# Nanobody side chains against ribosomal protein eL18

This site on large ribosomal subunit protein eL18 poses a mixed chemical problem. Aliphatic and aromatic side chains lie among amides and charged groups, spread over helices and neighboring loops. A binder has to cover the nonpolar surface while leaving the polar groups either a partner or access to water.

Target sequence: MAKKIRKTNPVLVQLVRYLKIKSHENNAPIWKDIAERLERPLKNWANVNISRIERYANENEVVIVPGKVLSCGDLSKKITIAAWSFSKKAREKIEKAGGRCISIEQLVEENPEGKNVRIIG

Starting nanobody (VHH): QLQLVESGGGLVQAGGSLRLSCTASGSPGSMGWFRQGPGKEREFVAVIFSSGGITYYVDSVKGRFTISRDNAKNTLYLQMNSLKSEDTAVYYCAAGDAPNPDDRYWGKGTRVTVSS

Predicted starting complex, target first:
């Protein structure tokens, strides 16, 4: 048996395994990195406000947040953001700026090699 | 409190088919099927990740089992074809809450027996 995942949420455990497998299949270390971040205790997960995304991401960029996207701040840039979850207001602000809110697994299926993806968090 | 209720288990001959259902009392995020065979630990079978409908299966069931969900009915399905005796187990529905990833929910299980 491979390394035991210490999380108790069974569907999160399967997301972690899915990411590690996709990292290997696609020679894409980013998915293993994200998987390992999601294995950390919840207190150590990313909690990233819109303001931080606006500050660090560029127009038309793809961002992955290994955790939750929160709504504080304003977003003027069109950005595709993948995360574990989004607050309702964060989703609204991202979409009003012309961007997209997707799941982490959806980003893997759209971009299996993980090229040009910025990690924030 | 999210509650999960499985149904659809039963006795079936090898090579046969069954469809399992799991009805949730709310709107769960990602959902999955797990199973526990006699004298074994609970093991992963299939998951359907929440918003995109992306699925992932354990290798032993690929091509034979299909996971799906009907979000309007808050119901998860597992279509099991070409059943083998090693598929005999209690099948459990599981769900996670996306806003709180430490939350976990299990159903009470539905028994599947595959006879030779």
């Amino acid at each position: 048996m491979a390394k035991k995942i210490r999380k108790t949420n069974p569907v999160l455990v399967q997301l972690v395994r899915y990411l590690k497998i996709k990292s290997h299949e696609n020679n894409a270390p980013i998915w293993k990195d994200i998987a390992e971040r999601l294995e950390r205790p919840l207190k150590n997960w990313a909690n990233v406000n819109i303001s931080r995304i606006e500050r660090y991401a560029n127009e038309n960029e793809v961002v992955i947040v290994p955790g939750k996207v929160l709504s504080c701040g304003d977003l003027s840039k069109k950005i595709t953001i993948a995360a574990w979850s989004f607050s309702k207001k964060a989703r609204e602000k991202i979409e009003k700026a012309g961007g997209r809110c997707i799941s982490i697994e959806q980003l893997v299926e759209e971009n299996p090699e993980g090229k040009n993806v910025r990690i924030i968090g | 409190q999210l509650q999960l209720v499985e149904s659809g288990g039963g006795l079936v001959q090898a090579g046969g088919s069954l469809r399992l259902s799991c009805t949730a009392s709310g709107s769960p995020g990602s959902m999955g099927w797990f199973r526990q065979g006699p004298g074994k630990e609970r093991e992963f079978v299939a998951v359907i990740f929440s918003s995109g409908g992306i699925t992932y299966y354990v290798d032993s069931v690929k091509g034979r089992f299909t996971i799906s969900r009907d979000n309007a009915k808050n119901t998860l399905y597992l279509q099991m074809n070409s059943l083998k005796s090693e598929d005999t187990a209690v099948y459990y529905c599981a769900a996670g809450d996306a806003p709180n990833p430490d939350d976990r929910y299990w159903g009470k299980g539905t028994r599947v027996t595959v006879s030779s």

All structures and binding changes here are a computational model's predictions, not observations. Each variant is compared with the reference, meaning the best design up to that point. Numbering runs sequentially along each chain and follows no antibody scheme. Residues belong to the binder unless marked as the target's.

## CDR3 and the target's loops

N100Q/D102E lengthens two side chains in CDR3, the third binding loop. Asp102 rests against target Leu42, which Asn100 only grazes. The variant is one to drop, predicted to bind far worse than the start. The model cannot place it reliably, so there are no new contacts to read. Both replacements keep their functional groups, which suggests that reach or loop shape matters here.

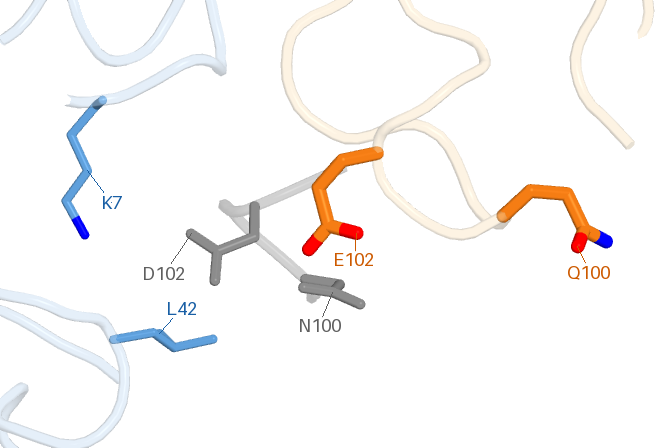
N100Q/D102E laid onto the reference pose, with old side chains in gray, new ones in orange, and target Lys7 and Leu42 in blue. Dashes in these pictures mark polar contacts in a single prediction; the description keeps to bonds found in a majority of the models.

P99E/R104Y replaces Pro99, which has no lasting target contact, and Arg104, which lies against target Thr8. Here is the call: predicted binding is up, and this variant becomes the reference. Tyr104 hydrogen-bonds to target Thr8 and covers the stretch through Pro10, while Glu99 has no steady partner. The pose shifts, giving Asp102 a salt bridge to target Lys68 and a hydrogen bond to target Trp84, although Ser30, Ala98 and Pro101 give up contacts. The ring's broader coverage, a backbone freed from proline, or both may explain the gain.

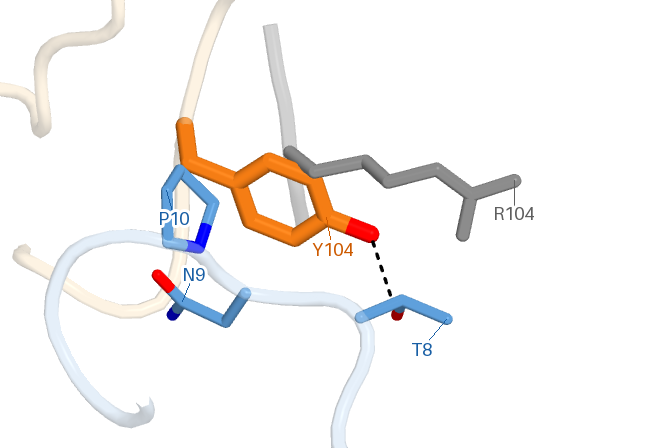
R104Y beside target Thr8, Asn9 and Pro10.

## The helical face and the surrounding loops

Y56V/Y104N removes two rings. Tyr56, at the end of CDR2, touches target Tyr18 and Ile21, and Tyr104 lies along target Thr8, Asn9 and Pro10. Our model estimates that the pair boosts binding, so both replacements are carried forward. Val56 reaches only target Tyr18. Asn104 keeps the tyrosine's partners and hydrogen-bonds to both the side chain and backbone of target Thr8. In another shift of pose, Glu99 takes over the salt bridge to target Lys68. A compact amide plausibly suits this polar loop, though its effect cannot be separated from the valine's.

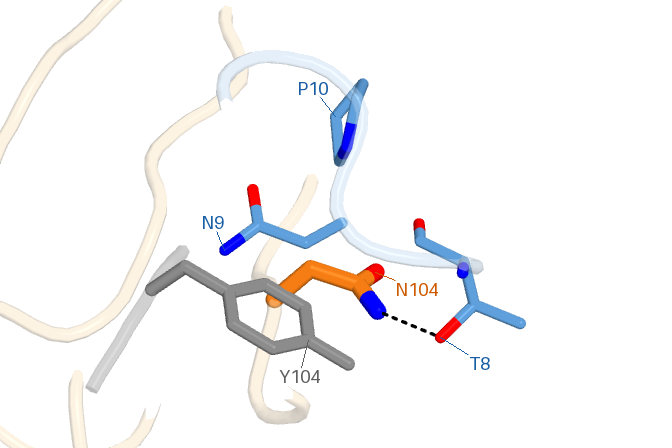
Y104N beside target Thr8, Asn9 and Pro10.

G52Y/D103T alters two marginal contacts, those of Gly52 in CDR2 with target Gln106 and Asp103 in CDR3 with target Asn9. When the pair is introduced into the reference, predicted binding is weakened. Tyr52 settles against target Gln106, and Thr103 still only brushes target Asn9. These contacts do not explain the loss.

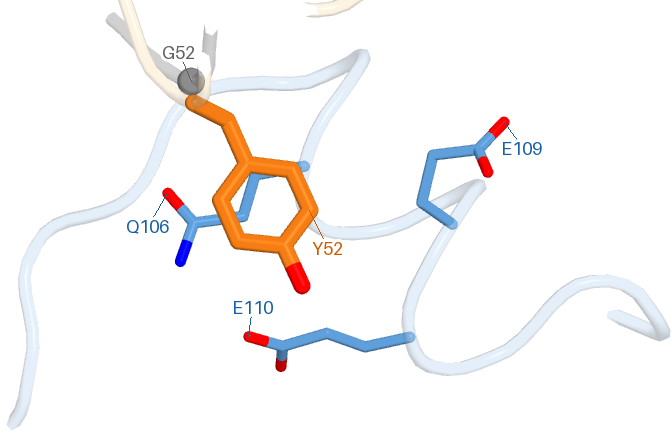
G52Y near target Gln106, Glu109 and Glu110.

G52D/D102S moves a negative charge from CDR3 to CDR2. Gly52 skims target Gln106, while Asp102 now forms a salt bridge with target Lys7 and leans on target Leu42. Against the reference, the variant loses heavily on predicted affinity. No dependable pose emerges. Serine cannot keep the salt bridge, and Asp52 would sit near an acidic target helix, so either could be costly.

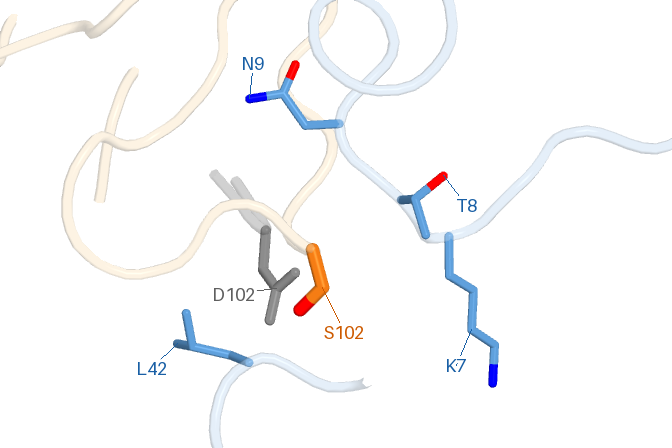
D102S with target Lys7, Thr8, Asn9 and Leu42.

S30M/G96T enlarges two residues around target Val11. Ser30 in CDR1 touches it, and Gly96 at the start of CDR3 just reaches it and target Asn9. This variant is dropped, as it is expected to bind worse. Both new side chains contact target Val11, and Met30 extends to target Trp84. Elsewhere, Ser51 loses a hydrogen bond to target Glu105, and target Lys68 pairs with Asp102 in place of Glu99. These rearrangements may outweigh the added nonpolar contact.

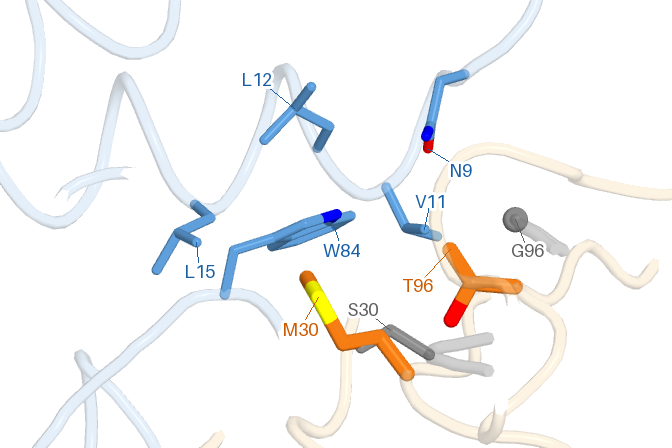
S30M/G96T with target Asn9, Val11, Leu15 and Trp84.

A98R/D102T changes Ala98, in faint contact with target Trp84, and Asp102, the partner of target Lys7 and Leu42. The model's call is that binding is sharply down. In a shifted pose, Arg98 lies against target Trp84, hydrogen-bonds with it and forms a salt bridge to target Glu105. Thr102 keeps only target Leu42. The lost carboxylate or the displacement may cost more than the arginine's attractive contacts return.

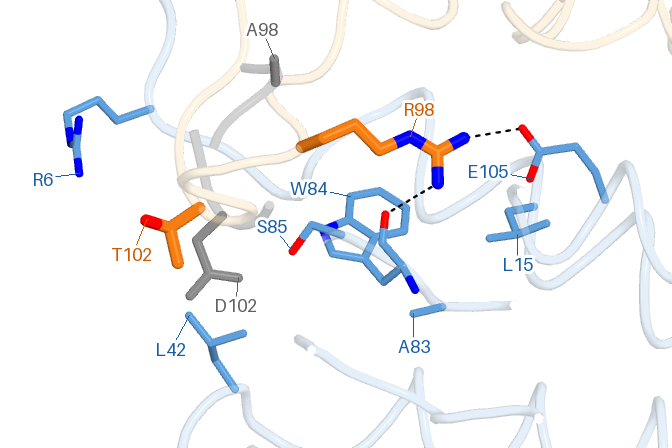
A98R/D102T with target Leu42, Trp84, Ser85 and Glu105.

M31F/D103L replaces Met31 in CDR1, which grazes target Val11, and Asp103, which grazes target Asn9. Our model estimates that binding is greatly diminished, and it finds no convincing placement. Since neither original residue makes much contact, their role may be to support the binder's own loops.

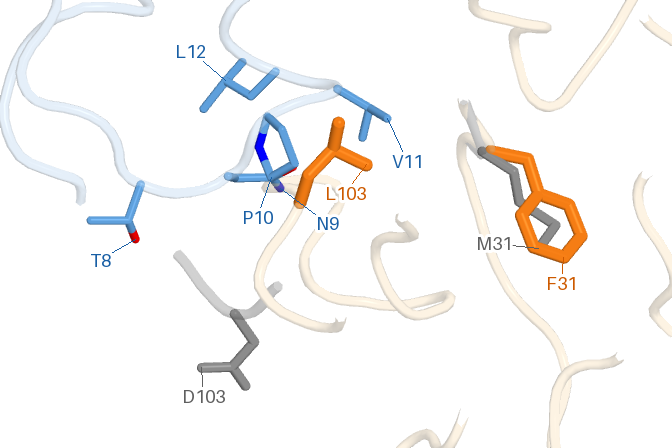
M31F/D103L overlaid on the reference pose, near target Asn9, Pro10 and Val11.

## CDR2 and CDR3 across the site

F49R/N104M acts on both loops. Phe49, at the base of CDR2, nestles among target Gln14, Leu15, Tyr18 and Glu105, and Asn104 hydrogen-bonds to target Thr8. With these replacements in the reference, modelled binding is severely weakened and the pose is uncertain. Arginine probably fits poorly in a partly nonpolar recess, and methionine cannot reproduce the amide's hydrogen bonds.

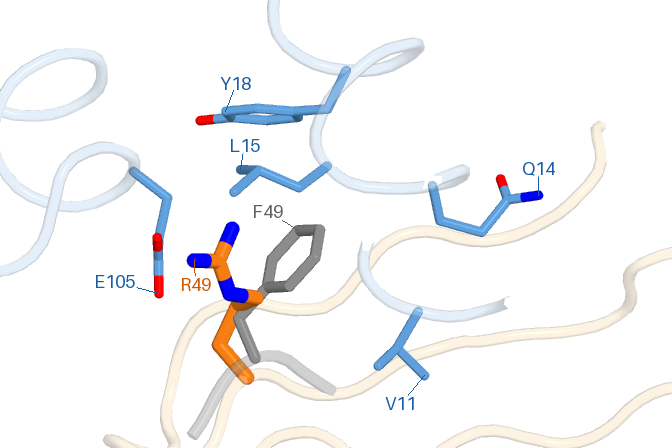
F49R laid onto the reference pose among target Gln14, Leu15, Tyr18 and Glu105.

V56E/P101T replaces Val56, which touches target Tyr18, and Pro101, which sits against target Leu42, Trp45 and Trp84 while its backbone hydrogen-bonds to target Asn9. The variant loses to the reference by a wide margin on computed affinity. It has no reliable pose. Both replacements bring polar groups to nonpolar contacts, and losing proline may also loosen CDR3.

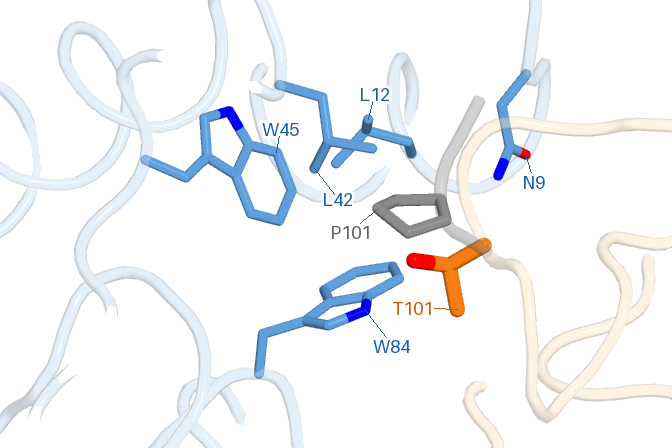
P101T laid onto the reference pose, with target Asn9, Leu42, Trp45 and Trp84.

G52Y/D102Y puts rings at Gly52, just within reach of target Gln106, and at Asp102, which engages target Lys7 and Leu42. The variant is a drop, predicted to bind far worse. Tyr52 hydrogen-bonds to target Gln106, and Tyr102 meets target Arg6 and bonds to the backbone of target Arg40 and Leu42. However, the salt bridge to target Lys7 is gone, as is the bond from Ser51 to target Glu105. G52Y/D103T fares less badly, which points toward position 102 as the source of the extra cost.

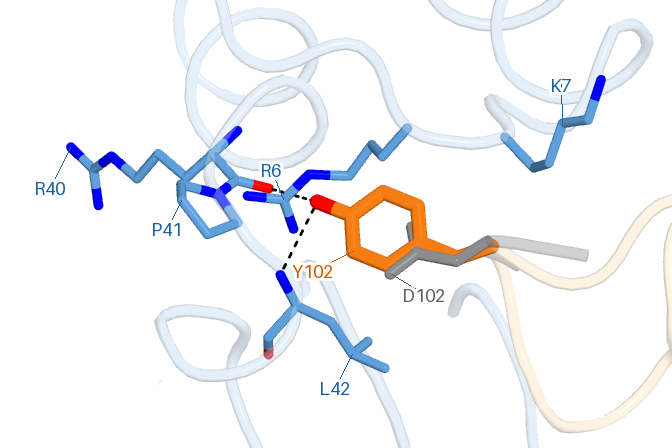
D102Y with target Arg6, Lys7, Arg40 and Leu42.

F49S/A94I shrinks Phe49, set among target Gln14, Leu15, Tyr18 and Glu105, and enlarges Ala94, just before CDR3 and lightly touching target Pro10 and Val11. Here the call is that predicted binding is far down. The model settles on no clear complex. Serine would probably leave a gap between the target's helices, and isoleucine may crowd the base of CDR3.

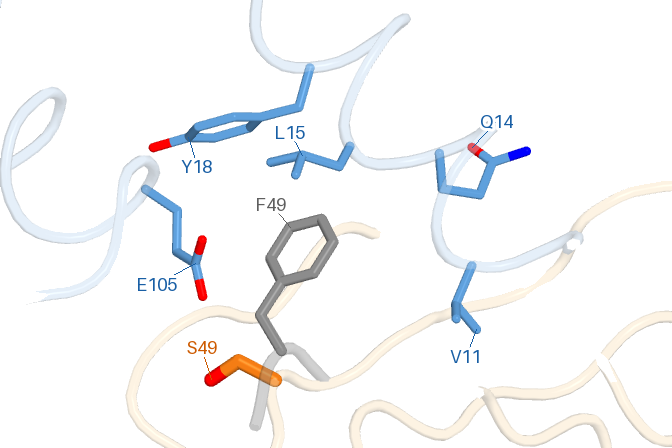
F49S among target Gln14, Leu15, Tyr18 and Glu105.

M31Y/D102M changes Met31, at the edge of target Val11, along with Asp102, which holds target Lys7 and Leu42. The model estimates a large loss of binding. Tyr31 stays marginal, Met102 only skims target Thr8 and Leu12, and Ser51 loses its bond to target Glu105. Polar interactions appear to be given up with little packing in exchange.

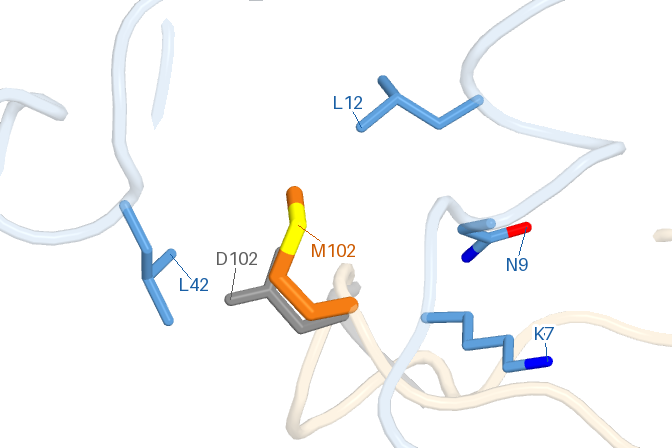
D102M with target Lys7, Asn9, Leu12 and Leu42.

## The target helix around Tyr18 and the loop around Trp84

V56Y/G96T combines a return to the starting tyrosine with a replacement seen earlier. Val56 touches only target Tyr18, and Gly96 lies loosely by target Asn9 and Val11. Against the reference, the variant wins on predicted affinity, and both replacements are carried forward.

Tyr56 spreads along the helix over target Gln14, Arg17, Tyr18 and Ile21, and Thr96 meets target Val11. Phe49 also reaches that valine, Pro101 trades target Leu42 for Ser85, and Asp102 hydrogen-bonds to target Trp84. Fuller coverage of the helix is the likely benefit, though neither replacement is tested alone. In hindsight, the gain from Y56V/Y104N may have come despite the valine, and the loss from S30M/G96T may owe more to the methionine.

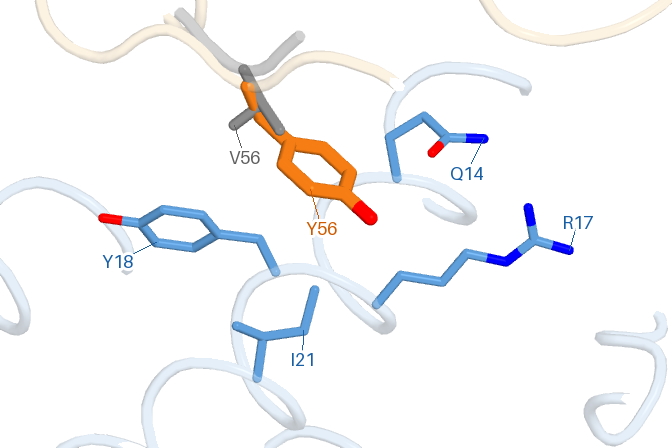
V56Y along target Gln14, Arg17, Tyr18 and Ile21.

Y56L/P101F replaces Tyr56, spanning the helix from target Gln14 to Ile21, and Pro101, which contacts target Asn9, Trp84 and Ser85. When the pair enters the new reference, predicted binding is greatly weakened. Leu56 retains only target Tyr18. Phe101 keeps the proline's partners, but neighboring Asp102 loses its bond to target Trp84. Reduced helix coverage and a less constrained CDR3 may both contribute.

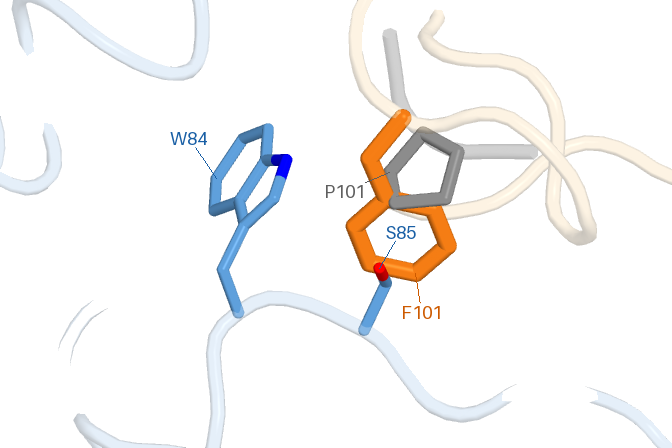
P101F beside target Trp84 and Ser85.

F49Q/T96F removes one ring and adds another. Phe49 contacts target Val11, Gln14, Leu15, Tyr18 and Glu105, and Thr96 shares the valine. This variant is dropped, with far worse binding expected and no trustworthy pose. Glutamine lacks the ring's broad nonpolar face, and phenylalanine may be too large for the space at position 96.

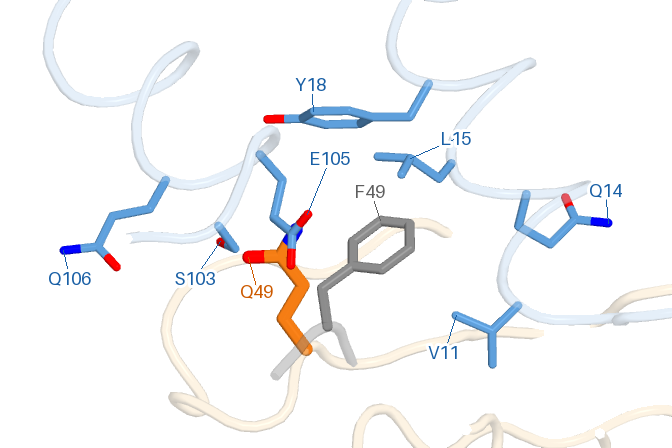
F49Q overlaid on the reference pose among target Val11, Gln14, Leu15, Tyr18 and Glu105.

F49I/N104M replaces Phe49, in its recess by target Leu15 and Tyr18, and Asn104, now lying against target Asn9 and Pro10. The computed call is that binding is steeply down. The placement is unresolved. Isoleucine is nonpolar but branched, so hydrophobicity alone may not be enough at position 49, although Met104 could share the blame.

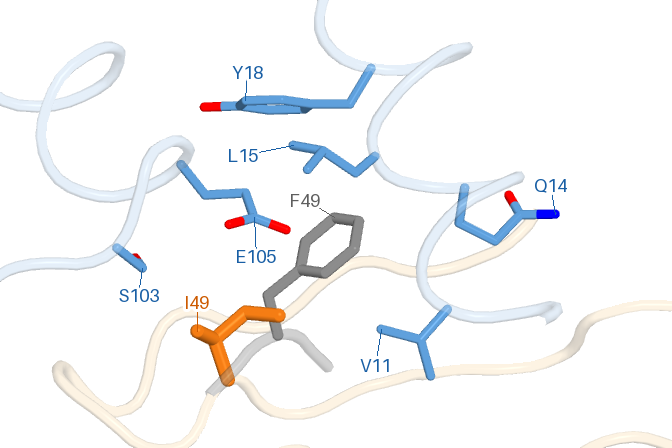
F49I with target Val11, Gln14, Leu15, Tyr18 and Glu105.

F49V/D102T shortens Phe49, which bridges the target's helices, and replaces Asp102, hydrogen-bonded to target Trp84. Our model estimates that binding is much diminished, and it offers no firm pose. Valine is probably too short to span the recess, and threonine's hydroxyl may be a poor substitute for the carboxylate.

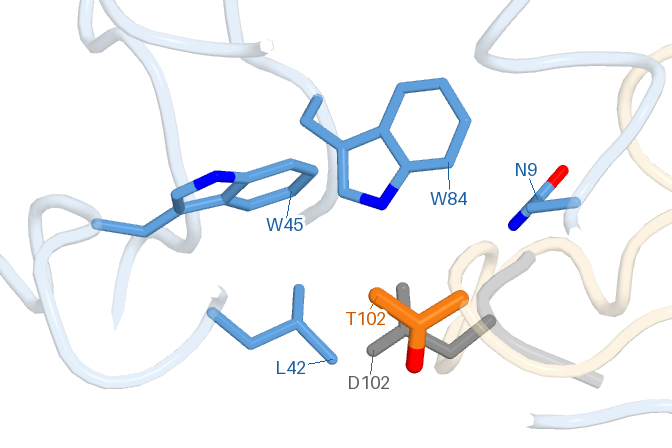
D102T with target Asn9, Leu42, Trp45 and Trp84.

F49Q/S50H changes adjacent CDR2 residues. Phe49 fills the space by target Leu15 and Tyr18, while Ser50 brushes target Ser103 and Glu105. Introduced into the reference, the pair weakens predicted binding severely. The complex is again poorly defined. Loss of the ring would fit the other results at position 49, though histidine may add crowding of its own.

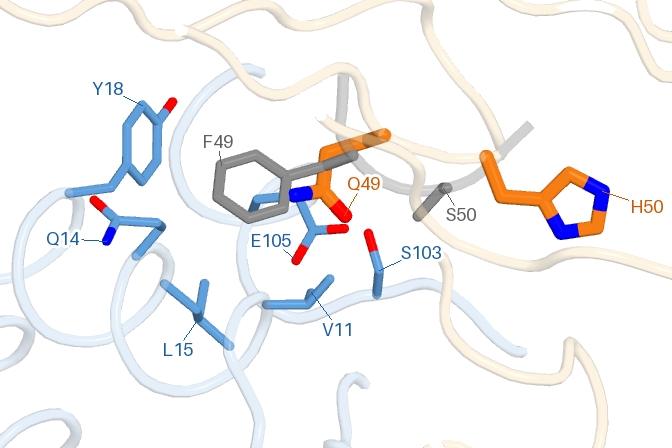
F49Q/S50H laid onto the reference pose, with target Leu15, Tyr18, Ser103 and Glu105.

## The whole interface

The best design of the series is the reference established by V56Y/G96T, and it is predicted to bind far better than the start, with a confidently modelled interface. Its net changes are G96T/P99E/R104N, since position 56 returns to tyrosine.

Final sequence: QLQLVESGGGLVQAGGSLRLSCTASGSPGSMGWFRQGPGKEREFVAVIFSSGGITYYVDSVKGRFTISRDNAKNTLYLQMNSLKSEDTAVYYCAATDAENPDDNYWGKGTRVTVSS

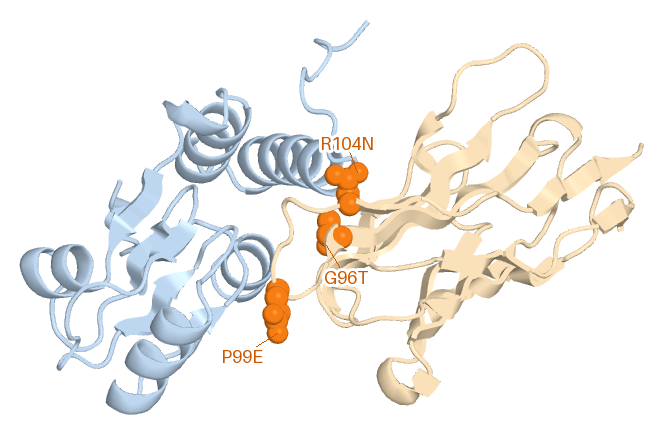
The final complex, with the target in pale blue, the binder in pale orange and the side chains that differ from the start as orange spheres.

On the target's helices, the predictions favor broad aromatic side chains: Phe49 in the recess around target Leu15, Tyr18 and Glu105, and Tyr56 along the surface from target Gln14 to Ile21. Phe44 and Ile54 extend this patch, and Phe34 and Trp106 cover target Pro10. Beside target Val11, the favored residues are small, with serine at 30 and threonine at 96.

Against the target's loops, the predictions favor Pro101, which bonds through its backbone to target Asn9 and rests on target Trp84, followed by the short carboxylate of Asp102. The compact amide of Asn104 suits target Asn9 and Pro10. Glu99 is retained but has no steady contact in the final model.

Because replacements always come in pairs, advice on any single position is an inference. The most consistent warning is against replacing Phe49 or Asp102, as every such variant is predicted to bind far worse. The predictions also disfavor replacing Pro101, Gly52 or Asp103, and putting a ring at position 31. Above all, they favor keeping the aromatic contacts and the Pro101–Asp102 segment intact over trading them for new contacts from larger side chains.